Scientist: The target is a Clp R domain-containing protein from Coprobacillaceae.

Target sequence: MLTAFDEKAQKAIVIAESIAFDLGHSSVGSEHLLLSLLKIKDCPFSKILKTYHVDDEMIYEDVVRLFGEKDIQPFYMEYSEVVKKILEDAMSMSEAKKESKVSLNTLSIAMLLQKEV

Starting nanobody sequence: DVQLQASGGGSVQAGGSLRLSCVASQNISDFFSMGWYRQVPGSQRERVALIFDKKINYAGSVEGRFTISRDNAKNSIYLQMNNLKPEDSAVYYCRASYFGVYWGQGTQVTVSS

Backbone model:
């Protein structure tokens, strides 16, 4: 699955997994993917959010407040249904645009089109 | 590819201190996170101390006794462990995130009563 994504998009997904792991979450959610995209400086998504004064530090604190954090890390990690949908939509959009691999831009747009935030 | 080398483990009496070091093979100033985890055989890994951007998180069981720090000039992070207890005995692992996830080889810490 990750091989369908270009290098920058793969890095965003891995960072999201890393954030979820560090917080002790067994599910990689759209909240973790949001944070990962905000950490990538060349990402169109992070540039858009900066124009609306959205700070990755504020989002991190909100994620901890809403979803908690644990000191005991999970044995297993899964993608949430929302994230699975985002990744599937990104692959469909990439194919329609005739990209050879799903780009970070396409992944970002798929996330923005997701109604659940 | 990032390589992490952890060191500084050993044996100490309860109430003692140890300082763990983790050296990265490249510049750490751009890393998204670095920190320390520990594990007792058969158990899940426990987050001990984590630097994520400007924020530092400690496990409740070590807060006030352990201090994480970083030295970008030496591409290193450290864990100062004071007032050690037998329950702190574990293998301690350095972890970093920078367009990938990297683990060091563990260093054993043993605290005897």
């Amino acid at each position: 699955m990750l091989t369908a994504f270009d290098e920058k998009a793969q890095k965003a997904i891995v960072i999201a997994e890393s954030i979820a792991f560090d917080l002790g979450h067994s599910s990689v959610g759209s909240e973790h993917l949001l944070l990962s995209l905000l950490k990538i400086k060349d990402c169109p998504f992070s540039k858009i959010l900066k124009t609306y004064h959205v700070d990755d530090e504020m989002i991190y604190e909100d994620v901890v407040r809403l979803f908690g954090e644990k000191d005991i890390q999970p044995f297993y990690m899964e993608y949430s249904e929302v994230v699975k949908k985002i990744l599937e939509d990104a692959m469909s959009m990439s194919e329609a645009k005739k990209e050879s691999k799903v780009s970070l831009n396409t992944l970002s747009i798929a996330m923005l089109l997701q109604k659940e935030v | 590819d990032v390589q992490l080398q952890a060191s500084g483990g050993g044996s100490v009496q309860a109430g003692g201190s140890l300082r763990l070091s983790c050296v990265a093979s490249q510049n750490i100033s751009d890393f998204f996170s670095m920190g320390w985890y520990r594990q007792v055989p058969g158990s899940q890994r426990e987050r001990v101390a984590l630097i994520f951007d400007k924020k530092i998180n400690y496990a409740g069981s070590v807060e006030g006794r352990f201090t994480i720090s970083r030295d970008n000039a030496k591409n290193s992070i450290y864990l100062q462990m004071n007032n050690l207890k037998p329950e702190d005995s574990a293998v301690y692992y350095c972890r970093a995130s920078y367009f990938g996830v990297y683990w060091g080889q563990g260093t054993q810490v043993t605290v005897s009563s």

The structures and the effects of mutations are all computed predictions, with no laboratory measurement behind them.

The first mutant is F99→Q in the binder's CDR3, where the phenylalanine rests against target K11 and I15. What happens?

Colleague: It is predicted to boost binding, so this becomes the parent sequence on which the next mutation is made. Q99 keeps the contact with target K11 and gives up I15. A polar amide may suit the surroundings of that lysine better than an aromatic ring does.

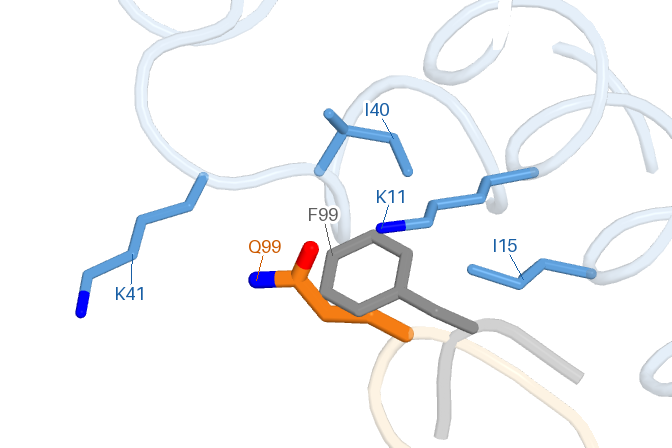
F99→Q beside target K11, I15, I40 and K41, with the old side chain gray, the new one orange and target residues blue. Only one of the repeated predictions is pictured each time, with dashes for its possible hydrogen bonds; the text follows the consensus of the predictions, so the two can differ.

Scientist: In CDR2, D53 forms a salt bridge with target K39 but lies near the negative charge of target D56. What about D53→N?

Colleague: Predicted binding is about the same, and the parent sequence stays. N53 hydrogen-bonds to target K39, while binder K55 loses contact with target Y60. Giving up the salt bridge and relieving the repulsion may roughly cancel.

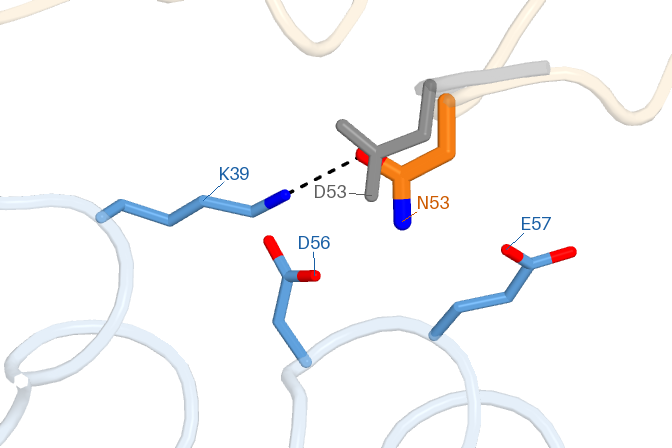
D53→N with target K39, D56 and E57.

Scientist: L50, also in CDR2, lies against target D22. How does L50→Y fare?

Colleague: It makes little difference to predicted binding and is not kept. The tyrosine still touches target D22 and adds a hydrogen bond to it. However, binder S33 loses its own bond to that aspartate, so one donor may simply replace another.

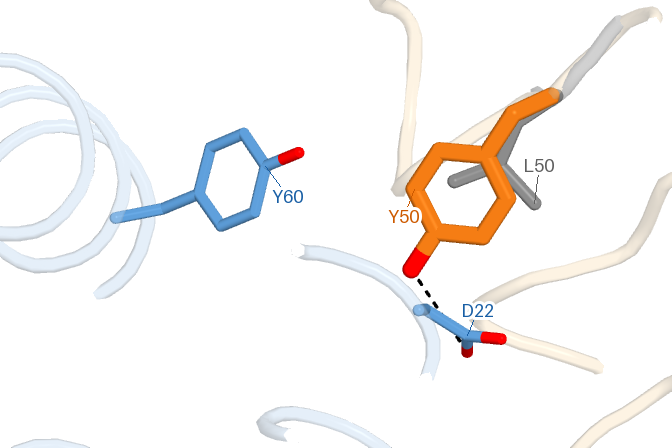
L50→Y with target D22 and Y60.

Scientist: And S33→T, at the CDR1 serine that hydrogen-bonds to target D22?

Colleague: That is predicted to diminish binding, so serine stays. Threonine also has a hydroxyl, yet it hardly reaches target D22. Its extra methyl group may force an awkward orientation in a confined spot.

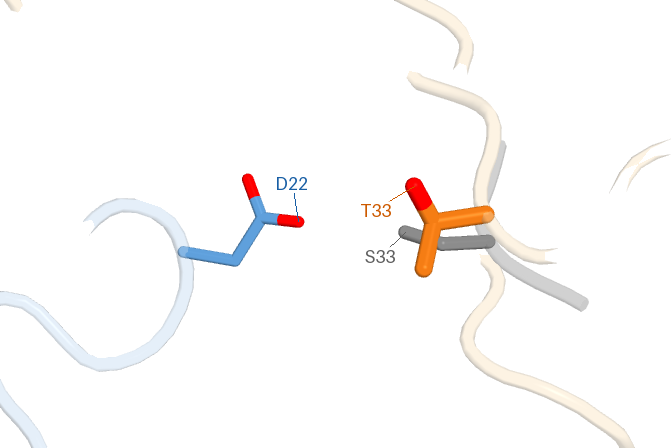
S33→T with target D22.

Scientist: Next door, binder F32 sits against target I15, I19 and K39. What does F32→P do?

Colleague: This mutant is predicted to diminish binding and is dropped. Proline only grazes target K39 and leaves both isoleucines. The lost hydrophobic contact is a likely cause, and proline's constrained backbone could also disturb CDR1.

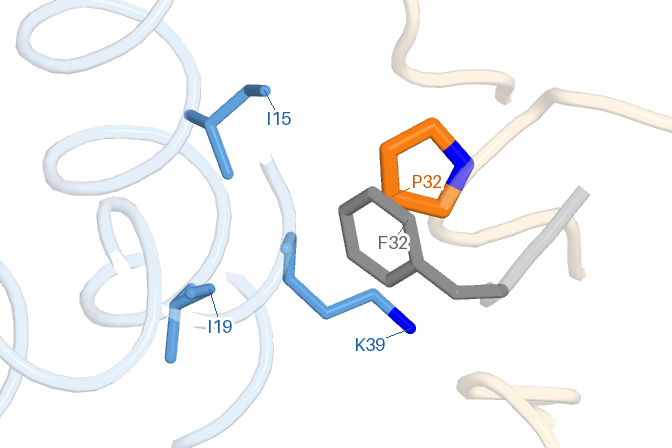
F32→P with target I15, I19 and K39.

Scientist: Now take R95→A with Y98→F, both in CDR3. R95 hydrogen-bonds to the side chain and backbone of target S18, leans on F21 and forms a salt bridge with D22. Binder Y98 just brushes target I15.

Colleague: The pair is predicted to diminish binding sharply and is discarded. The mutant cannot be placed reliably on the target, so there are no new contacts to interpret. Alanine can supply none of arginine's polar interactions, which makes it the likelier cause, though the two mutations are not separated.

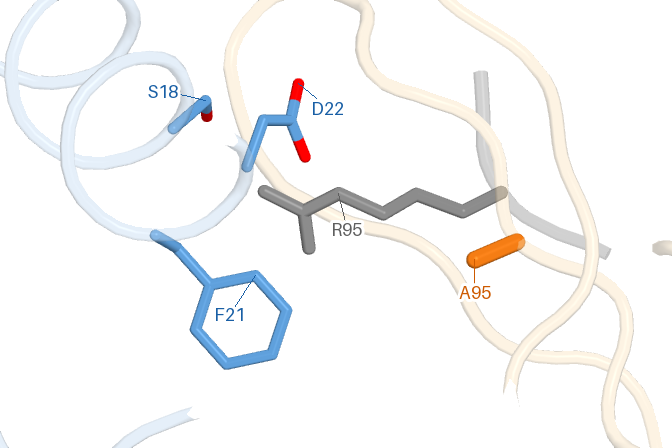
R95→A with target S18, F21 and D22.

Scientist: What about N57→Y with V101→I? N57 in CDR2 scarcely meets target E69 and D71, and V101 in CDR3 touches target S18.

Colleague: Together they are predicted to diminish binding greatly, and neither is kept. Y57 now lies against target Y60 and E69, and I101 against target V14 and S18. Meanwhile binder F52 loses target K39, and binder K55 loses target Y60. The added bulk may displace useful neighbours, but the contacts do not readily explain so large a drop.

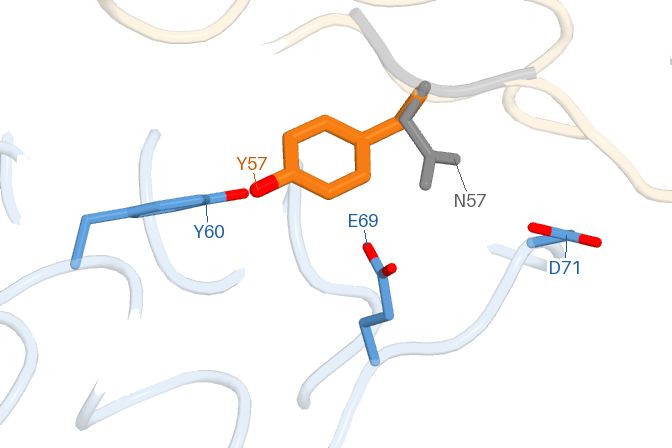
N57→Y with target Y60, E69 and D71.

Scientist: F52 in CDR2 spans target I19, K39 and Y60. What comes of F52→L?

Colleague: Leucine is predicted to diminish binding, so F52 remains. Of the three target residues, only Y60 stays in contact. Being hydrophobic seems insufficient here, as it probably takes the broad ring to reach all three.

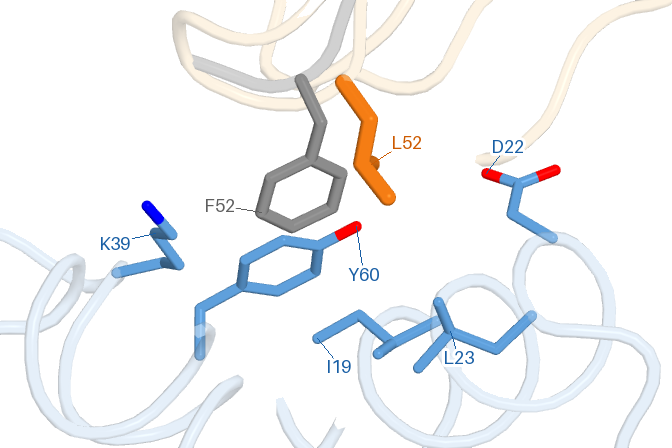
F52→L with target I19, D22, L23, K39 and Y60.

Scientist: Another mutant combines R95→M and Y98→H. In the parent sequence, the arginine engages target S18, F21 and D22, and the tyrosine skims target I15. What is the result?

Colleague: It is predicted to diminish binding severely and is set aside. No dependable model of the complex emerges. Methionine is long but lacks both a positive charge and hydrogen-bond donors, so length alone may not serve at position 95. The histidine could contribute too.

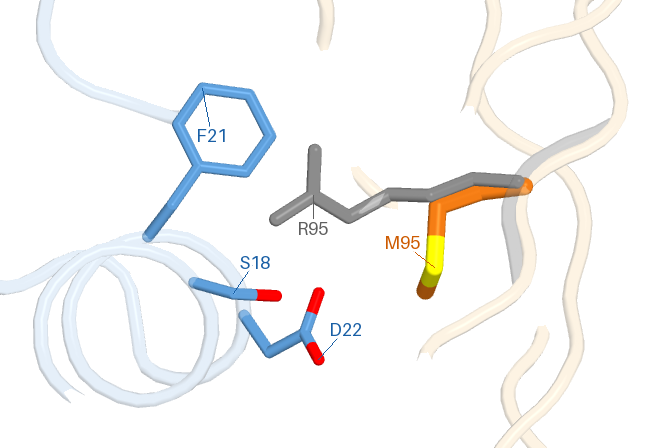
R95→M, with the mutant laid onto the parent sequence's pose, beside target S18, F21 and D22.

Scientist: K55 in CDR2 contacts target Y60 and E61, with a salt bridge to the latter. How about K55→H?

Colleague: Predicted binding is essentially unchanged, and lysine stays. Histidine lies against target E57, Y60 and E61 without the salt bridge. Either that ion pair contributes little, as is common on exposed surfaces, or the new contact compensates.

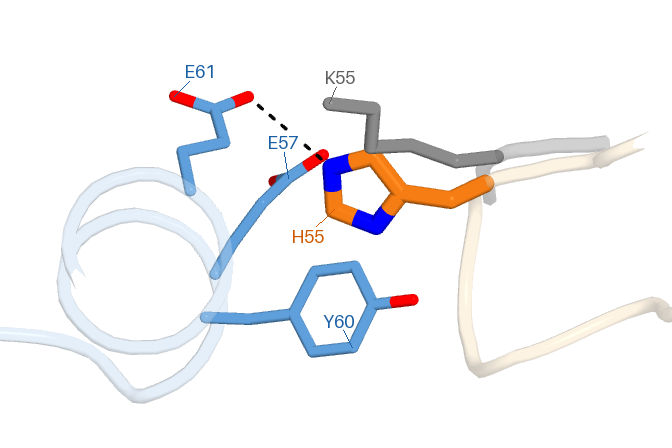
K55→H with target E57, Y60 and E61.

Scientist: What does R95→K do alone, given the arginine's bonds to target S18 and D22 and its contact with F21?

Colleague: It is predicted to boost binding and joins Q99 in the parent sequence. K95 keeps a hydrogen bond to target S18 and the salt bridge with D22, but leaves F21. Binder Q99 gains a bond to the backbone of target K39, and binder V101 reaches target V14 and I15. A few contacts disappear, including the bond from binder S97 to target S18. The slimmer cation may preserve the charge pairing while letting CDR3 settle more favorably.

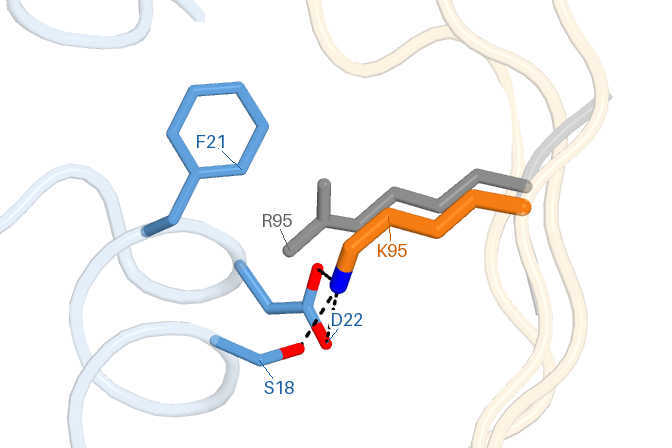
R95→K with target S18, F21 and D22.

Scientist: Binder Q99 now hydrogen-bonds to the target backbone at K39 and K41, and touches I40 and K41. What follows from Q99→M?

Colleague: The mutation is predicted to diminish binding, so glutamine is retained. Methionine lies against target K11 instead, without the backbone bonds, and binder V101 loses target I15. Together with the earlier phenylalanine, this suggests that position 99 prefers a polar tip.

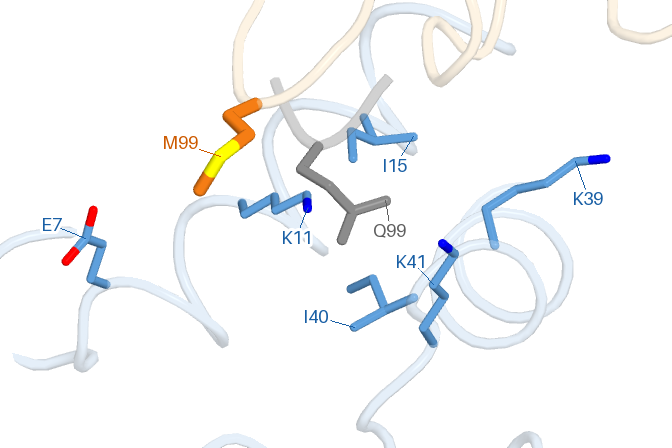
Q99→M with target E7, K11, I15, K39, I40 and K41.

Scientist: Consider F32→V with L50→Q. At this point F32 touches target K39, and L50 touches target D22.

Colleague: That combination is predicted to diminish binding and is not carried forward. V32 contacts target I15 and K39, and Q50 adds a hydrogen bond to target D22. Although some other contacts appear, binder G60 loses its bond to target D71, and binder Q99 its bond to target K39. Those losses may outweigh the gains, but neither mutation can be singled out.

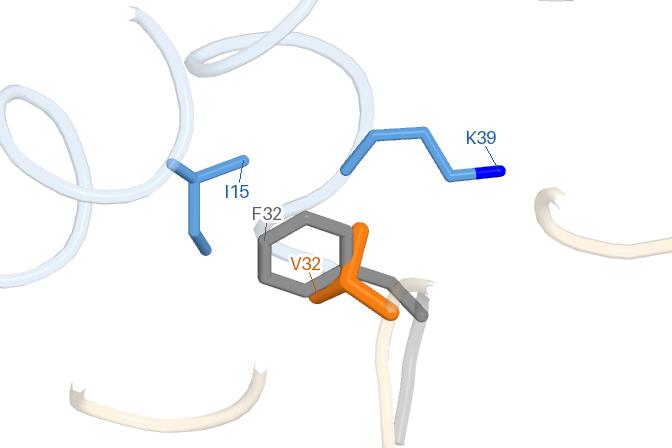
F32→V, with the old binder laid onto the new pose, beside target I15 and K39.

Scientist: And S33→Y with Q99→S? The serine at 33 hydrogen-bonds to target D22, and the glutamine to the target backbone at K39 and K41.

Colleague: They are predicted to diminish binding steeply, leaving the parent sequence as it is. Y33 touches target D22 with no hydrogen bond, and S99 makes only glancing contact with target K11 and I15. Tyrosine is plausibly too bulky for one site and serine too short for the other, though their shares are unknown.

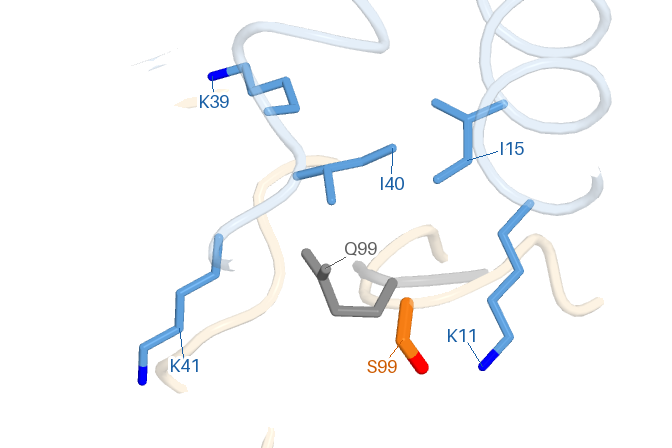
Q99→S with target K11, I15, K39, I40 and K41.

Scientist: Back in CDR2, D53 pairs with target K39 and sits against the like-charged E57, which binder K54 hardly touches. What do D53→H and K54→S do together?

Colleague: This mutant is predicted to diminish binding by a wide margin and is dropped. H53 touches and hydrogen-bonds to target K39, and S54 bonds to target E57. The salt bridge goes, as do binder Q99's bond to target K39 and binder V101's contact with target I15. Since asparagine at 53 is tolerated in an earlier parent sequence, the disturbance to CDR3 may matter more than the missing charge.

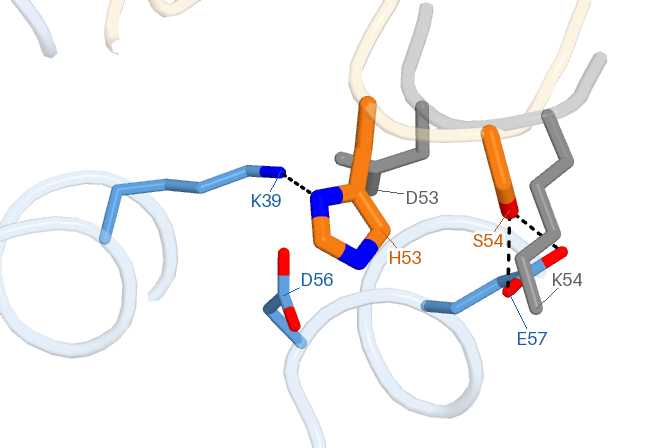
D53→H and K54→S with target K39, D56 and E57.

Scientist: What about F32→A, replacing the ring that rests on target K39?

Colleague: It is predicted to diminish binding heavily, so F32 stays. Alanine touches target I15 instead. Again binder Q99 loses its bond to target K39, and binder V101 loses target I15. With proline and the valine-containing pair also faring poorly, the large ring may help seat the neighbouring CDR3.

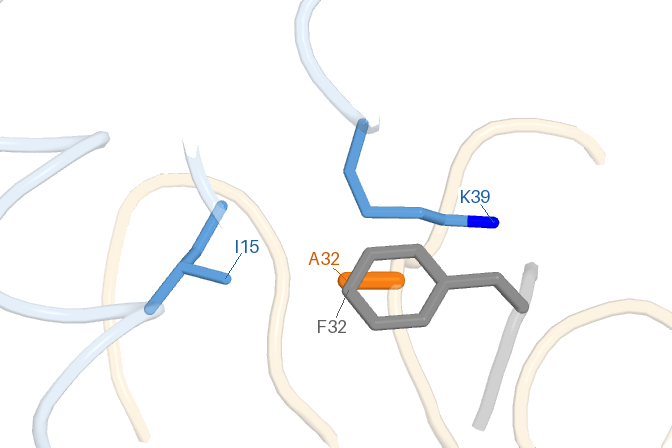
F32→A with target I15 and K39.

Scientist: In CDR3, S97 now only grazes target S18, and G100 only grazes target I15. How does S97→M with G100→D turn out?

Colleague: The pair is predicted to boost binding, and both enter the parent sequence. M97 lies against target I19, and D100 against target K11. Binder Y98 gains contact and a hydrogen bond with target K41, and binder K95 bonds to the backbone of target S18, while binder S33 loses its bond to target D22. Methionine may add hydrophobic contact and aspartate may complement the lysine, although no salt bridge appears there. The credit cannot be divided between them.

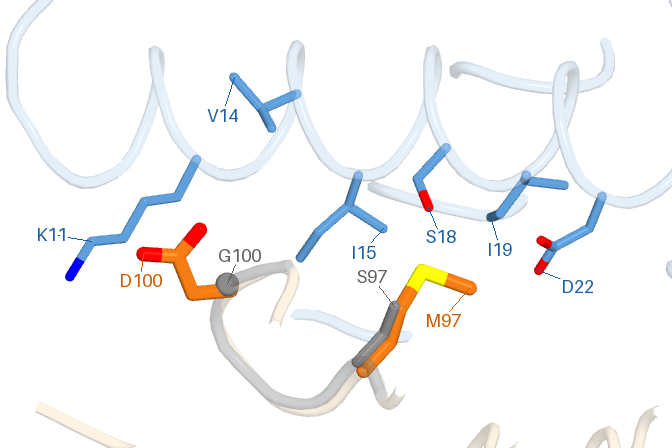
S97→M and G100→D with target K11, V14, I15, S18, I19 and D22.

Scientist: What of D53→G with A59→Q in CDR2? D53 still pairs with target K39 beside E57, and A59 touches target D71.

Colleague: These mutations are predicted to diminish binding, and neither is adopted. G53 has little contact with target K39 or E57, while Q59 still touches target D71. Binder K54 gains a backbone hydrogen bond to target E57, but binder Y98 and Q99 lose their bonds to target K41 and K39, respectively. Removing the side chain at 53 may loosen that region, though Q59 could also play a part.

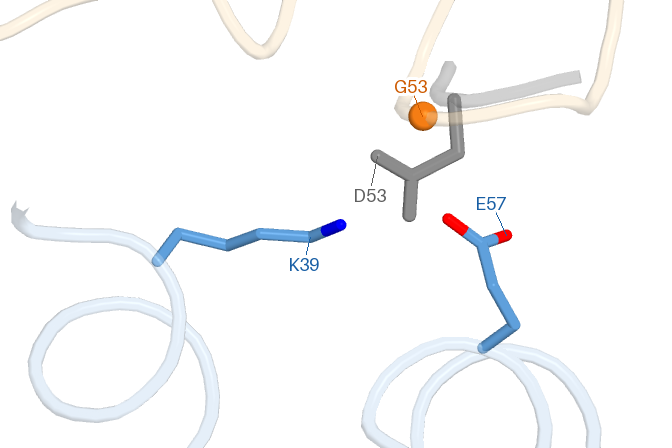
D53→G with target K39 and E57.

Scientist: Which sequence is best overall?

Colleague: The one carrying R95→K, S97→M, F99→Q and G100→D, all in CDR3. Together they are predicted to boost binding greatly over the starting nanobody, and the interface is modelled with confidence.

Final sequence: DVQLQASGGGSVQAGGSLRLSCVASQNISDFFSMGWYRQVPGSQRERVALIFDKKINYAGSVEGRFTISRDNAKNSIYLQMNNLKPEDSAVYYCKAMYQDVYWGQGTQVTVSS

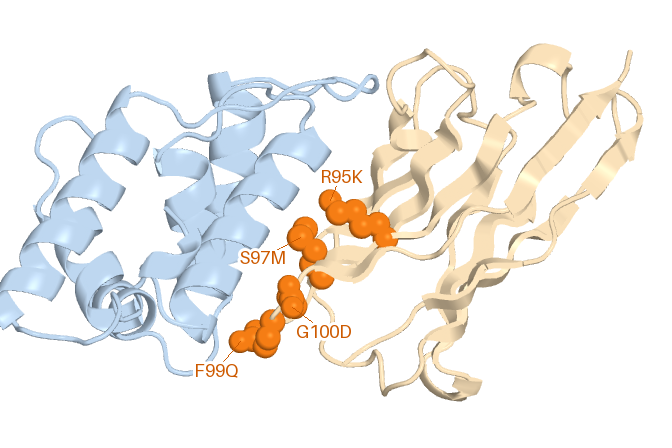
The whole final complex, with the target pale blue, the binder pale orange and the side chains that differ from the start as orange spheres.

Scientist: So what does this target want from a binder?

Colleague: The predictions favor a positive charge at binder position 95, lysine over arginine, facing target S18 and D22. They favor phenylalanines at 32 and 52, both against target K39, with the second also reaching I19 and Y60. Binder position 99 does best with glutamine, which is long and polar enough to bond to the target backbone. Hydrophobic M97 and acidic D100 are favored as a pair, next to target I19 and K11.

The binder's framework also carries much of the modelled interface, although these positions are never varied. Its Y37 and W103 lie against target F21, and its residues 44 to 47 engage the target loop from E69 to F75, with binder R47 forming salt bridges to E69 and D71.

Binder positions 50, 53 and 55 each tolerate one substitution without predicted gain. The predictions disfavor shrinking either phenylalanine, enlarging S33 or making position 99 hydrophobic. They also disfavor the double mutants that remove the charge at 95 or add bulk at 57 and 101. A new contact seems worthwhile mainly when CDR3 keeps its fit around target I15 and K39.